How can a protein grip the exposed edges of β-strands, where backbone groups offer hydrogen bonds and hydrophobic side chains lie beside acidic ones? That was the problem posed by this site on a cadherin domain of human protocadherin Fat 4, and the binder was a nanobody. All structures and effects on binding described here were computed, and none was measured.

Target sequence: PTDMLDLTVEENIGDGSKIMQLTAMDADEGANALVTYTIISGADDSFRIDPESGDLIATRRLDRERRSKYSLLVRADDGLQSSDMRINITVSDVNDHTPKF

Starting nanobody: DVQLVESGGGLVQPGGSLRLSCAASGRTISDDAMGWFRQAPGKEREFVVAIFRRGTTVDAVSLEGRFTISRDNAKNTVYLQINSLRPEDTAVYYCASDDSSSGSTSTDYDNYDYWGQGTLVTVSS

Numbering is sequential along each chain and follows no antibody scheme. Target residues are marked as such, and all others belong to the nanobody.

At the start, T57 and D59 in CDR2 paired their backbones with target T23 and Q21, while G103 and T105 in CDR3 paired with the strand bearing target M4 and D6. F52, T56, V58 and framework V61 covered a hydrophobic patch formed by target L5, M20 and M85. Each mutant was made from the best design so far, the incumbent, and compared with it.

The CDR3 mutation S106D gave a poorer predicted binder. Serine had hydrogen-bonded to the backbone of target D6, and the mutant could not be placed reliably. A carboxylate so near an acidic residue may have been repelled.

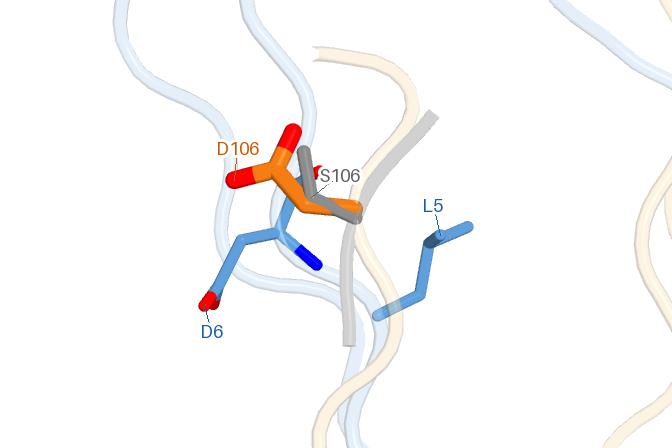
S106D beside target L5 and D6, with the old side chain gray, the new one orange and the target residues blue. Only one of the repeated predictions is pictured each time, with dashes for its possible hydrogen bonds; some don't hold up in repeat predictions, and the text doesn't count them.

Together, F52Y, R53H and R54L in CDR2 and G103W in CDR3 brought a large predicted loss. F52 had rested on target D3, L5 and M85, R53 had formed a salt bridge with target D3, and R54 and G103 had bonded to the backbone of target P1 and M4. No dependable pose emerged. Removing two positive charges near an aspartate was one possible cause, and added bulk another.

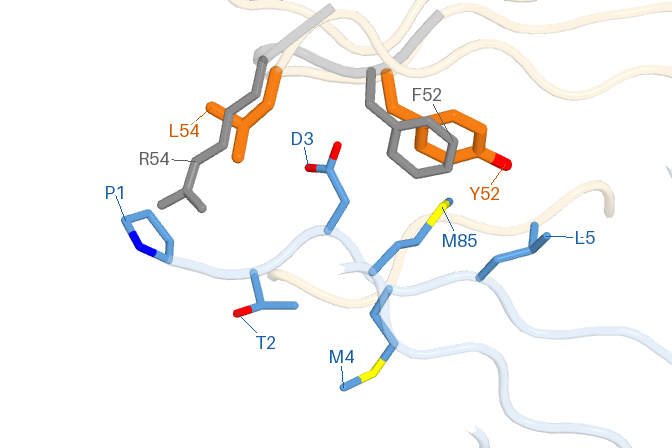
F52Y and R54L near target P1 to L5 and M85.

V58F, in CDR2, was inferior by the score. Valine had sat against target L5 and M20, and the model could not settle on a position for the mutant. Since phenylalanine is also hydrophobic, the likely difficulty was room for its ring.

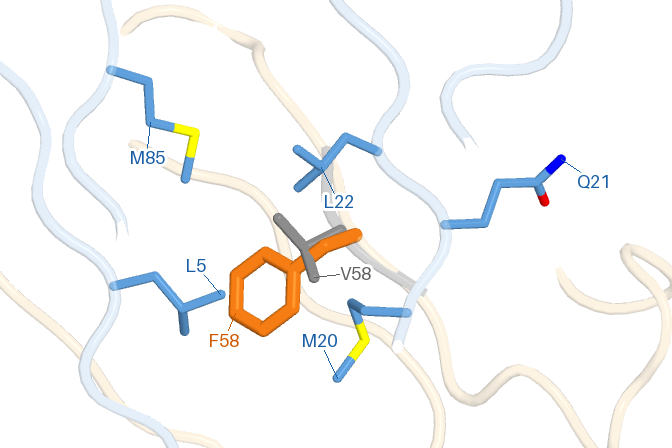
V58F among target L5, M20, L22 and M85.

A mutant combining F52S, T56Y, D59S and S102N was about level by the score and was not kept. S52 gave up packing on target L5 and M85 but hydrogen-bonded to target D3, while Y56 spread across target D3, A24, S83 and M85 and bonded to that serine. These changes may have offset each other. S59 preserved the backbone pairing with target Q21, and position 102 made no lasting contact either way.

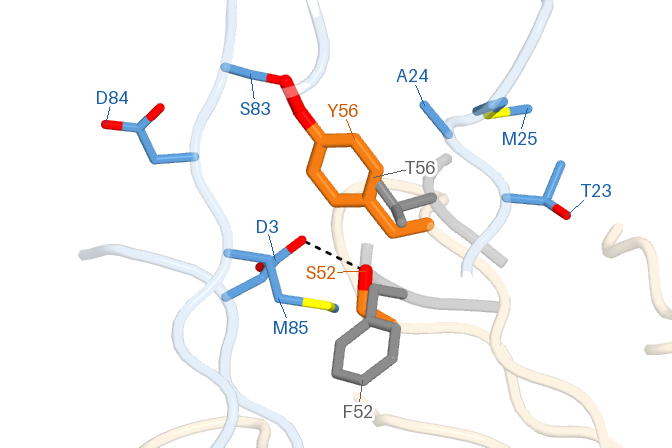
T56Y and F52S with target D3, A24, S83 and M85.

With F52R and T56V, the nanobody was far less likely to bind, by the model. Both original residues had touched target M85, and the mutant had no trustworthy pose. A charge at 52 may have suited the hydrophobic patch badly, although the loss of the hydroxyl at 56 could also have mattered.

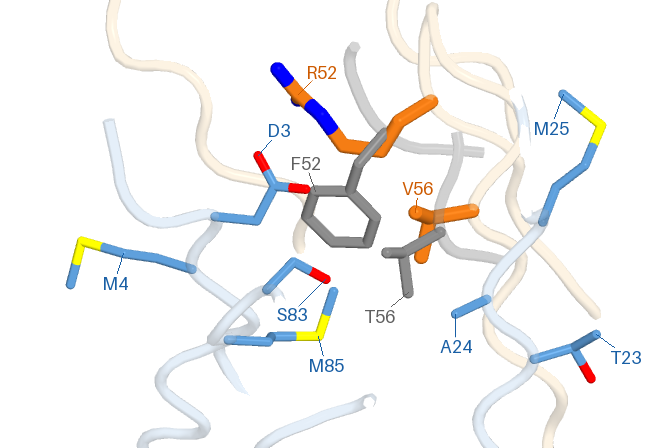
F52R and T56V near target D3, A24 and M85.

G103M with S104L was predicted to be harmful. Glycine had paired with the backbone of target M4, and serine had hydrogen-bonded to target D6. The new contacts could not be established, but a leucine side chain cannot donate that bond, which perhaps contributed.

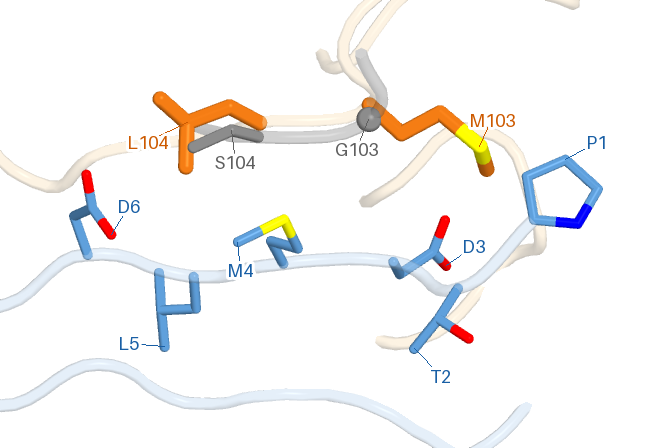
G103M and S104L along target P1 to D6.

At the same positions, G103N with S104R produced a large predicted gain and became the incumbent. N103 kept the backbone bond to target M4 and also touched target P1. R104 lay against target M4 and replaced serine's hydrogen bond to target D6 with a salt bridge. Arginine's long aliphatic stem and charged tip plausibly suited these neighbours, though neither mutation was tested alone. Further along, T107 paired with the backbone of target D6 and packed against target L7, and framework E44 reached target H97.

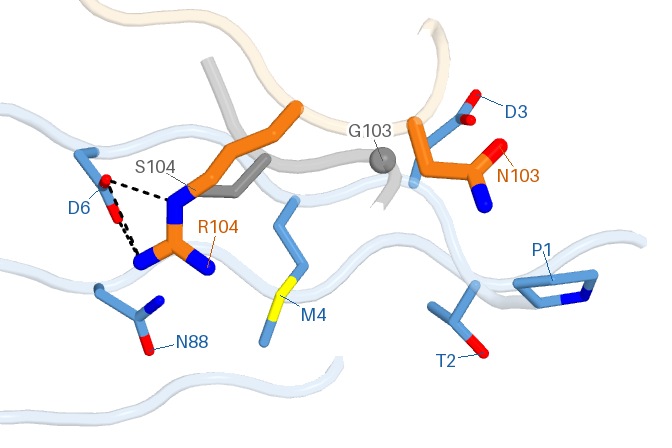
G103N and S104R with target P1, M4, D6 and N88.

T56R was inferior to this incumbent by the score. Threonine had contacted target A24 and M85. Arginine kept the latter contact and added a salt bridge to target D3 and a hydrogen bond to target S83. These apparent gains did not explain the outcome, but polar bonds must repay the cost of shedding water, and here they may not have.

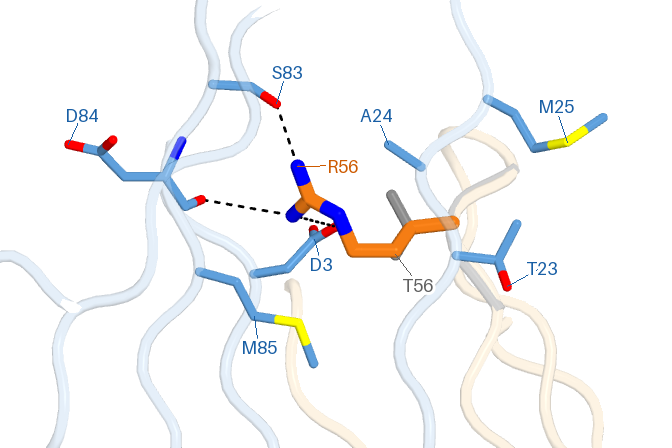
T56R amid target D3, A24, S83 and M85.

T105V, in CDR3, was predicted to be helpful and was carried forward. Valine has nearly the shape of threonine, with a methyl in place of the hydroxyl. It retained the backbone bonds to target M4 and D6 and added packing against target L5, so it probably improved the hydrophobic fit while preserving the strand. S106 lost its bond to the backbone of target D6.

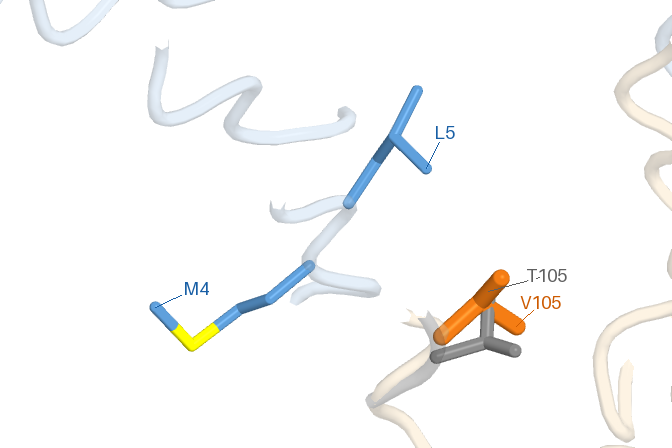
T105V beside target M4 and L5.

The pair D59V and V105S made a poorer predicted binder. Both positions kept their backbone pairing, but serine no longer packed against target L5, and R54 let go of target P1. Framework E64 gained a salt bridge to target K18 while approaching the like charge of target D55. The result fitted a preference for a nonpolar side chain at 105, although D59V may have shared the blame.

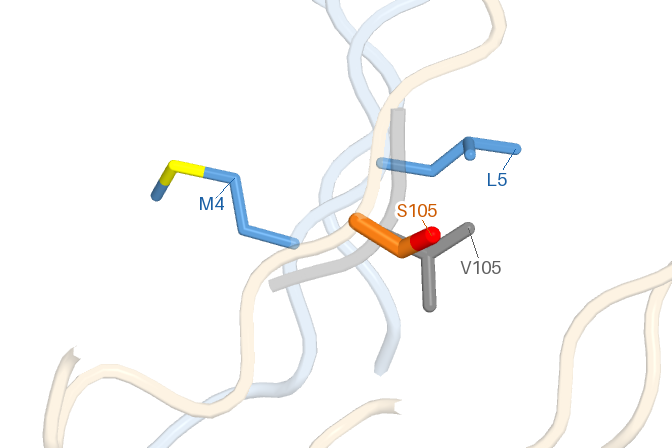
V105S beside target M4 and L5.

R54N with S106T led to a predicted loss. Position 54 traded a bond to the backbone of target P1 for one to target D3, and T106 bonded to the backbone of target D6, which serine had only grazed. The contacts gave no clear reason, though a positive charge had been removed near an acidic stretch.

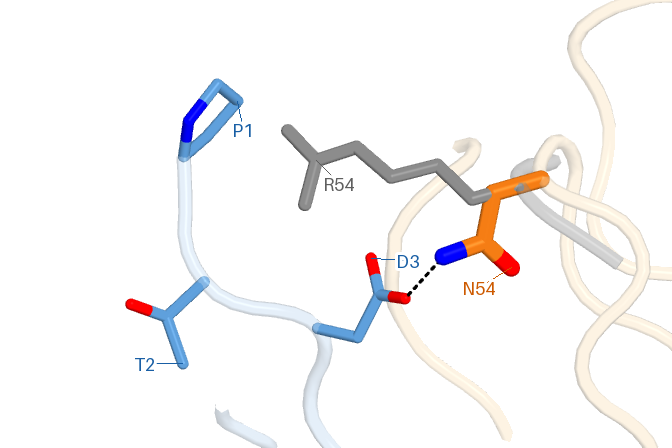
R54N near target P1, T2 and D3.

The CDR3 mutant carrying S101D and D110R was superior by the score and took over as incumbent. Neither position held a steady contact with the target before or after. N103 gained a bond to the backbone of target P1 as R54 lost one. The effect was presumably indirect, perhaps through the shape of the loop.

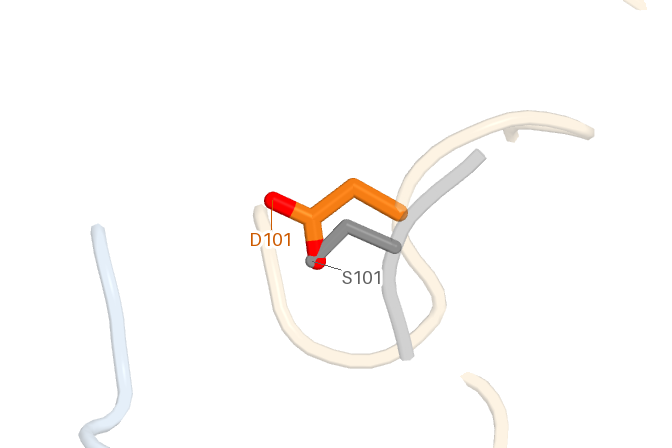
S101D, with no target residue close enough to be drawn.

F52L, V58A, D98I and T107V together gave a better predicted binder, and all were kept. The smaller L52 stayed on target D3 and M85 but left target M4 and L5, and A58 stayed on target L5 and M20 but left target L22 and M85. V107 reproduced threonine's contacts, while position 98 still had no persistent partner on the target. R53 and R54 gained backbone hydrogen bonds to target D3, suggesting that smaller side chains let CDR2 settle differently, but no single mutation could be credited.

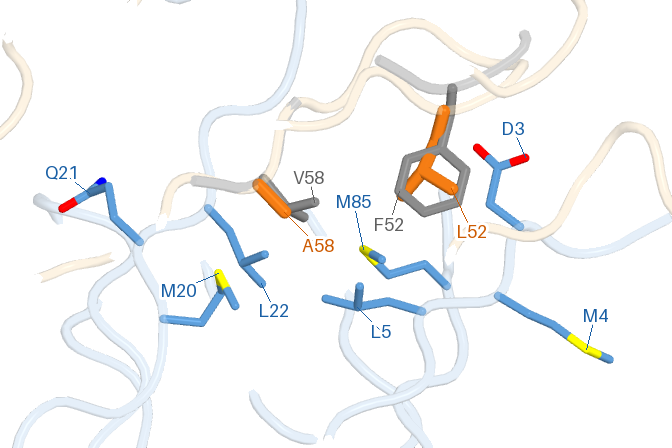
V58A and F52L with target D3, L5, M20, L22 and M85.

Combining T56A with S106I was predicted to be very harmful. T56 had leaned on target A24, S106 had just brushed target D6, and the mutant could not be positioned with confidence. Such light contacts did not account for so large a change, although both mutations removed a hydroxyl.

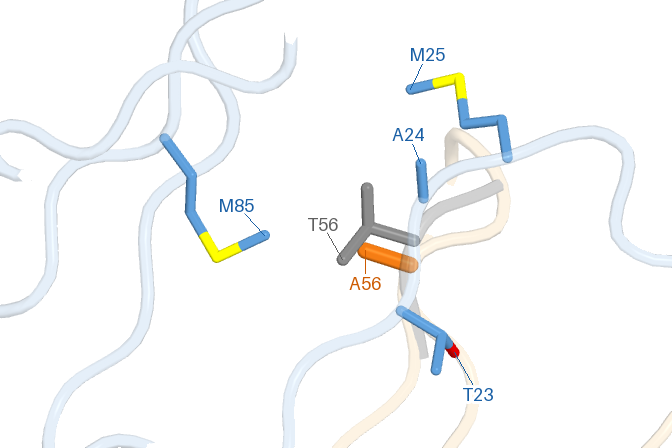
T56A near target T23, A24, M25 and M85.

G55I, in CDR2, left the nanobody less likely to bind, by the model. Glycine had scarcely met target T23 and M25, whereas isoleucine packed against target L22 and M85, and the pose shifted. R54 and T56 gained backbone pairing with target M25 and T23 but lost their contacts with target D3 and A24. Making room for a side chain apparently cost more than the new packing returned.

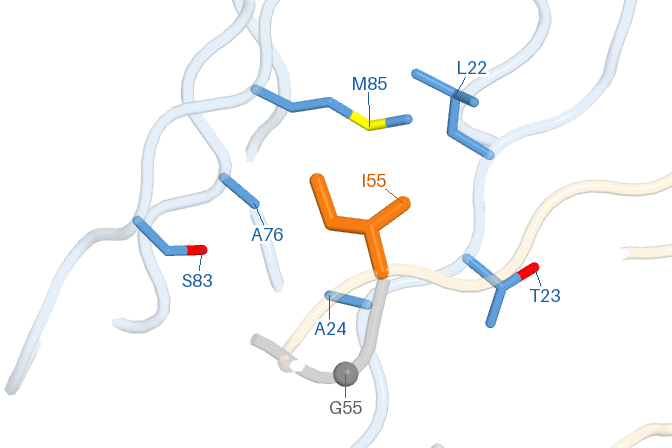
G55I near target L22, T23 and M85, with the old binder laid onto the new pose.

The mutant with T56Y, A58K, D59Y and R104F was far inferior by the score. It adopted a different pose, with Y56 on target T8, E10 and S92, F104 on target L7, I19 and M20, and K58 and Y59 hardly engaged. The salt bridge from 104 to target D6 and the pairing of 59 with target Q21 were gone. Losing the arginine, or bringing lysine to the hydrophobic patch, could have dislodged the nanobody.

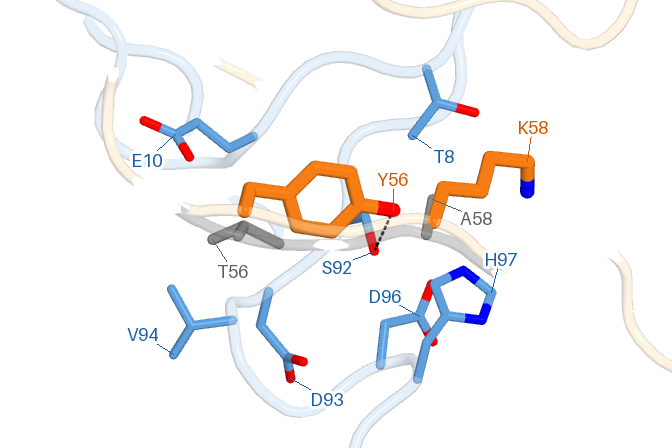
T56Y and A58K near target T8, E10 and S92, with the old binder laid onto the new pose.

The reversion V107T was predicted to be harmless but no real gain, so valine stayed. Both residues paired with the backbone of target D6 and packed against target L7. Threonine added a bond to the backbone of target T8, while A58 lost touch with target L5. This suggested that T107V had contributed little to the earlier combined gain.

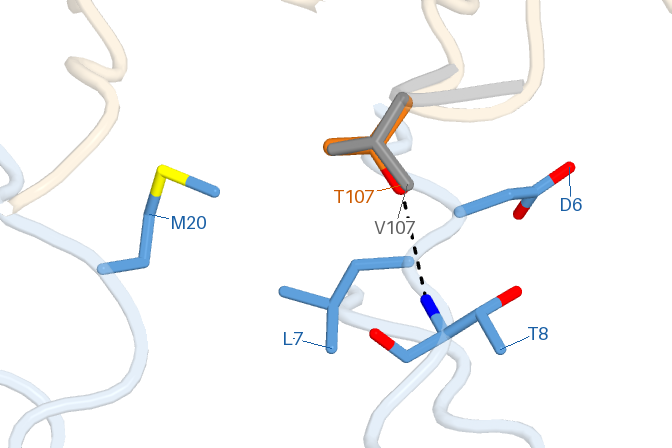
V107T with target D6, L7, T8 and M20.

L52R with S106R made a much poorer predicted binder. Leucine had packed against target D3 and M85, serine had lain at the fringe of target D6, and no reliable pose remained. Arginine at 52 had again accompanied a large loss, though again with a second mutation that might have been responsible.

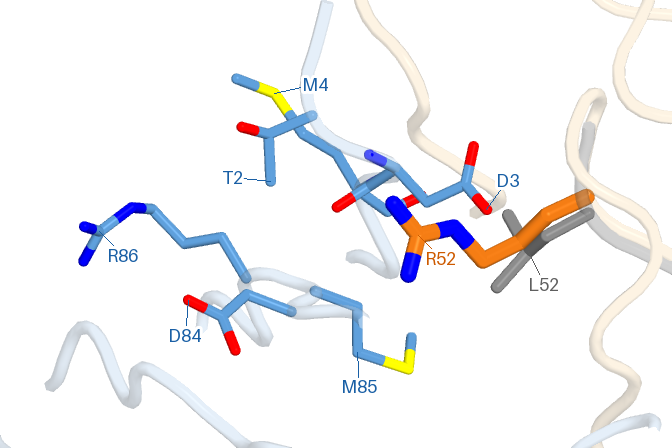
L52R near target D3, M4, M85 and R86, with the mutant laid onto the earlier design's pose.

The best design overall carried F52L, V58A, D98I, S101D, G103N, S104R, T105V, T107V and D110R. It was a far better predicted binder than the start, and its interface was modelled with confidence.

Final nanobody: DVQLVESGGGLVQPGGSLRLSCAASGRTISDDAMGWFRQAPGKEREFVVAILRRGTTADAVSLEGRFTISRDNAKNTVYLQINSLRPEDTAVYYCASIDSDSNRVSVDYRNYDYWGQGTLVTVSS

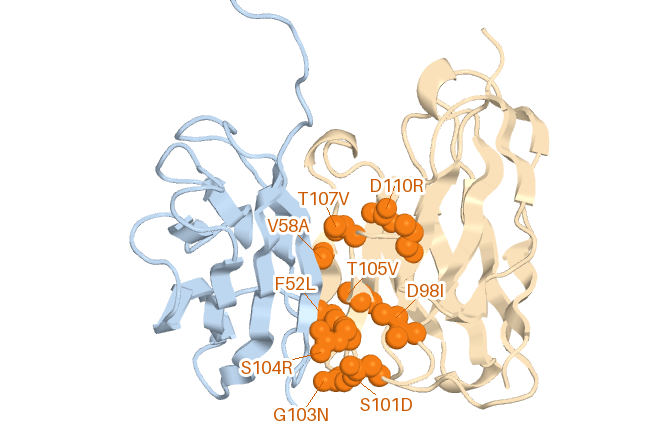
The whole final complex, with the target pale blue, the binder pale orange and the side chains that differ from the start as orange spheres.

The predictions favored a binder that paired its backbone with two target strands, through 57 and 59 to target T23 and Q21, and through 103, 105 and 107 to target M4 and D6. In CDR3 they favored asparagine at 103 together with arginine at 104, which reached the charge of target D6, and valine at 105 against target L5. Either valine or threonine served at 107. Over the hydrophobic patch they favored modest nonpolar side chains, leucine at 52 and alanine at 58, supported by framework F47 and V61 on target M20, with R53 and R54 retained beside target D3.

They disfavored bulk at 55 and 58, arginine at 56 and aspartate at 106. On the weaker evidence of combined mutations, they also argued against arginine at 52, a hydrophobic residue at 104 and the other replacements tried for serine at 106. Extra polar bonds did not reliably bring a predicted gain, and the favored side chains were those that fitted the surface while leaving the strand pairing in place.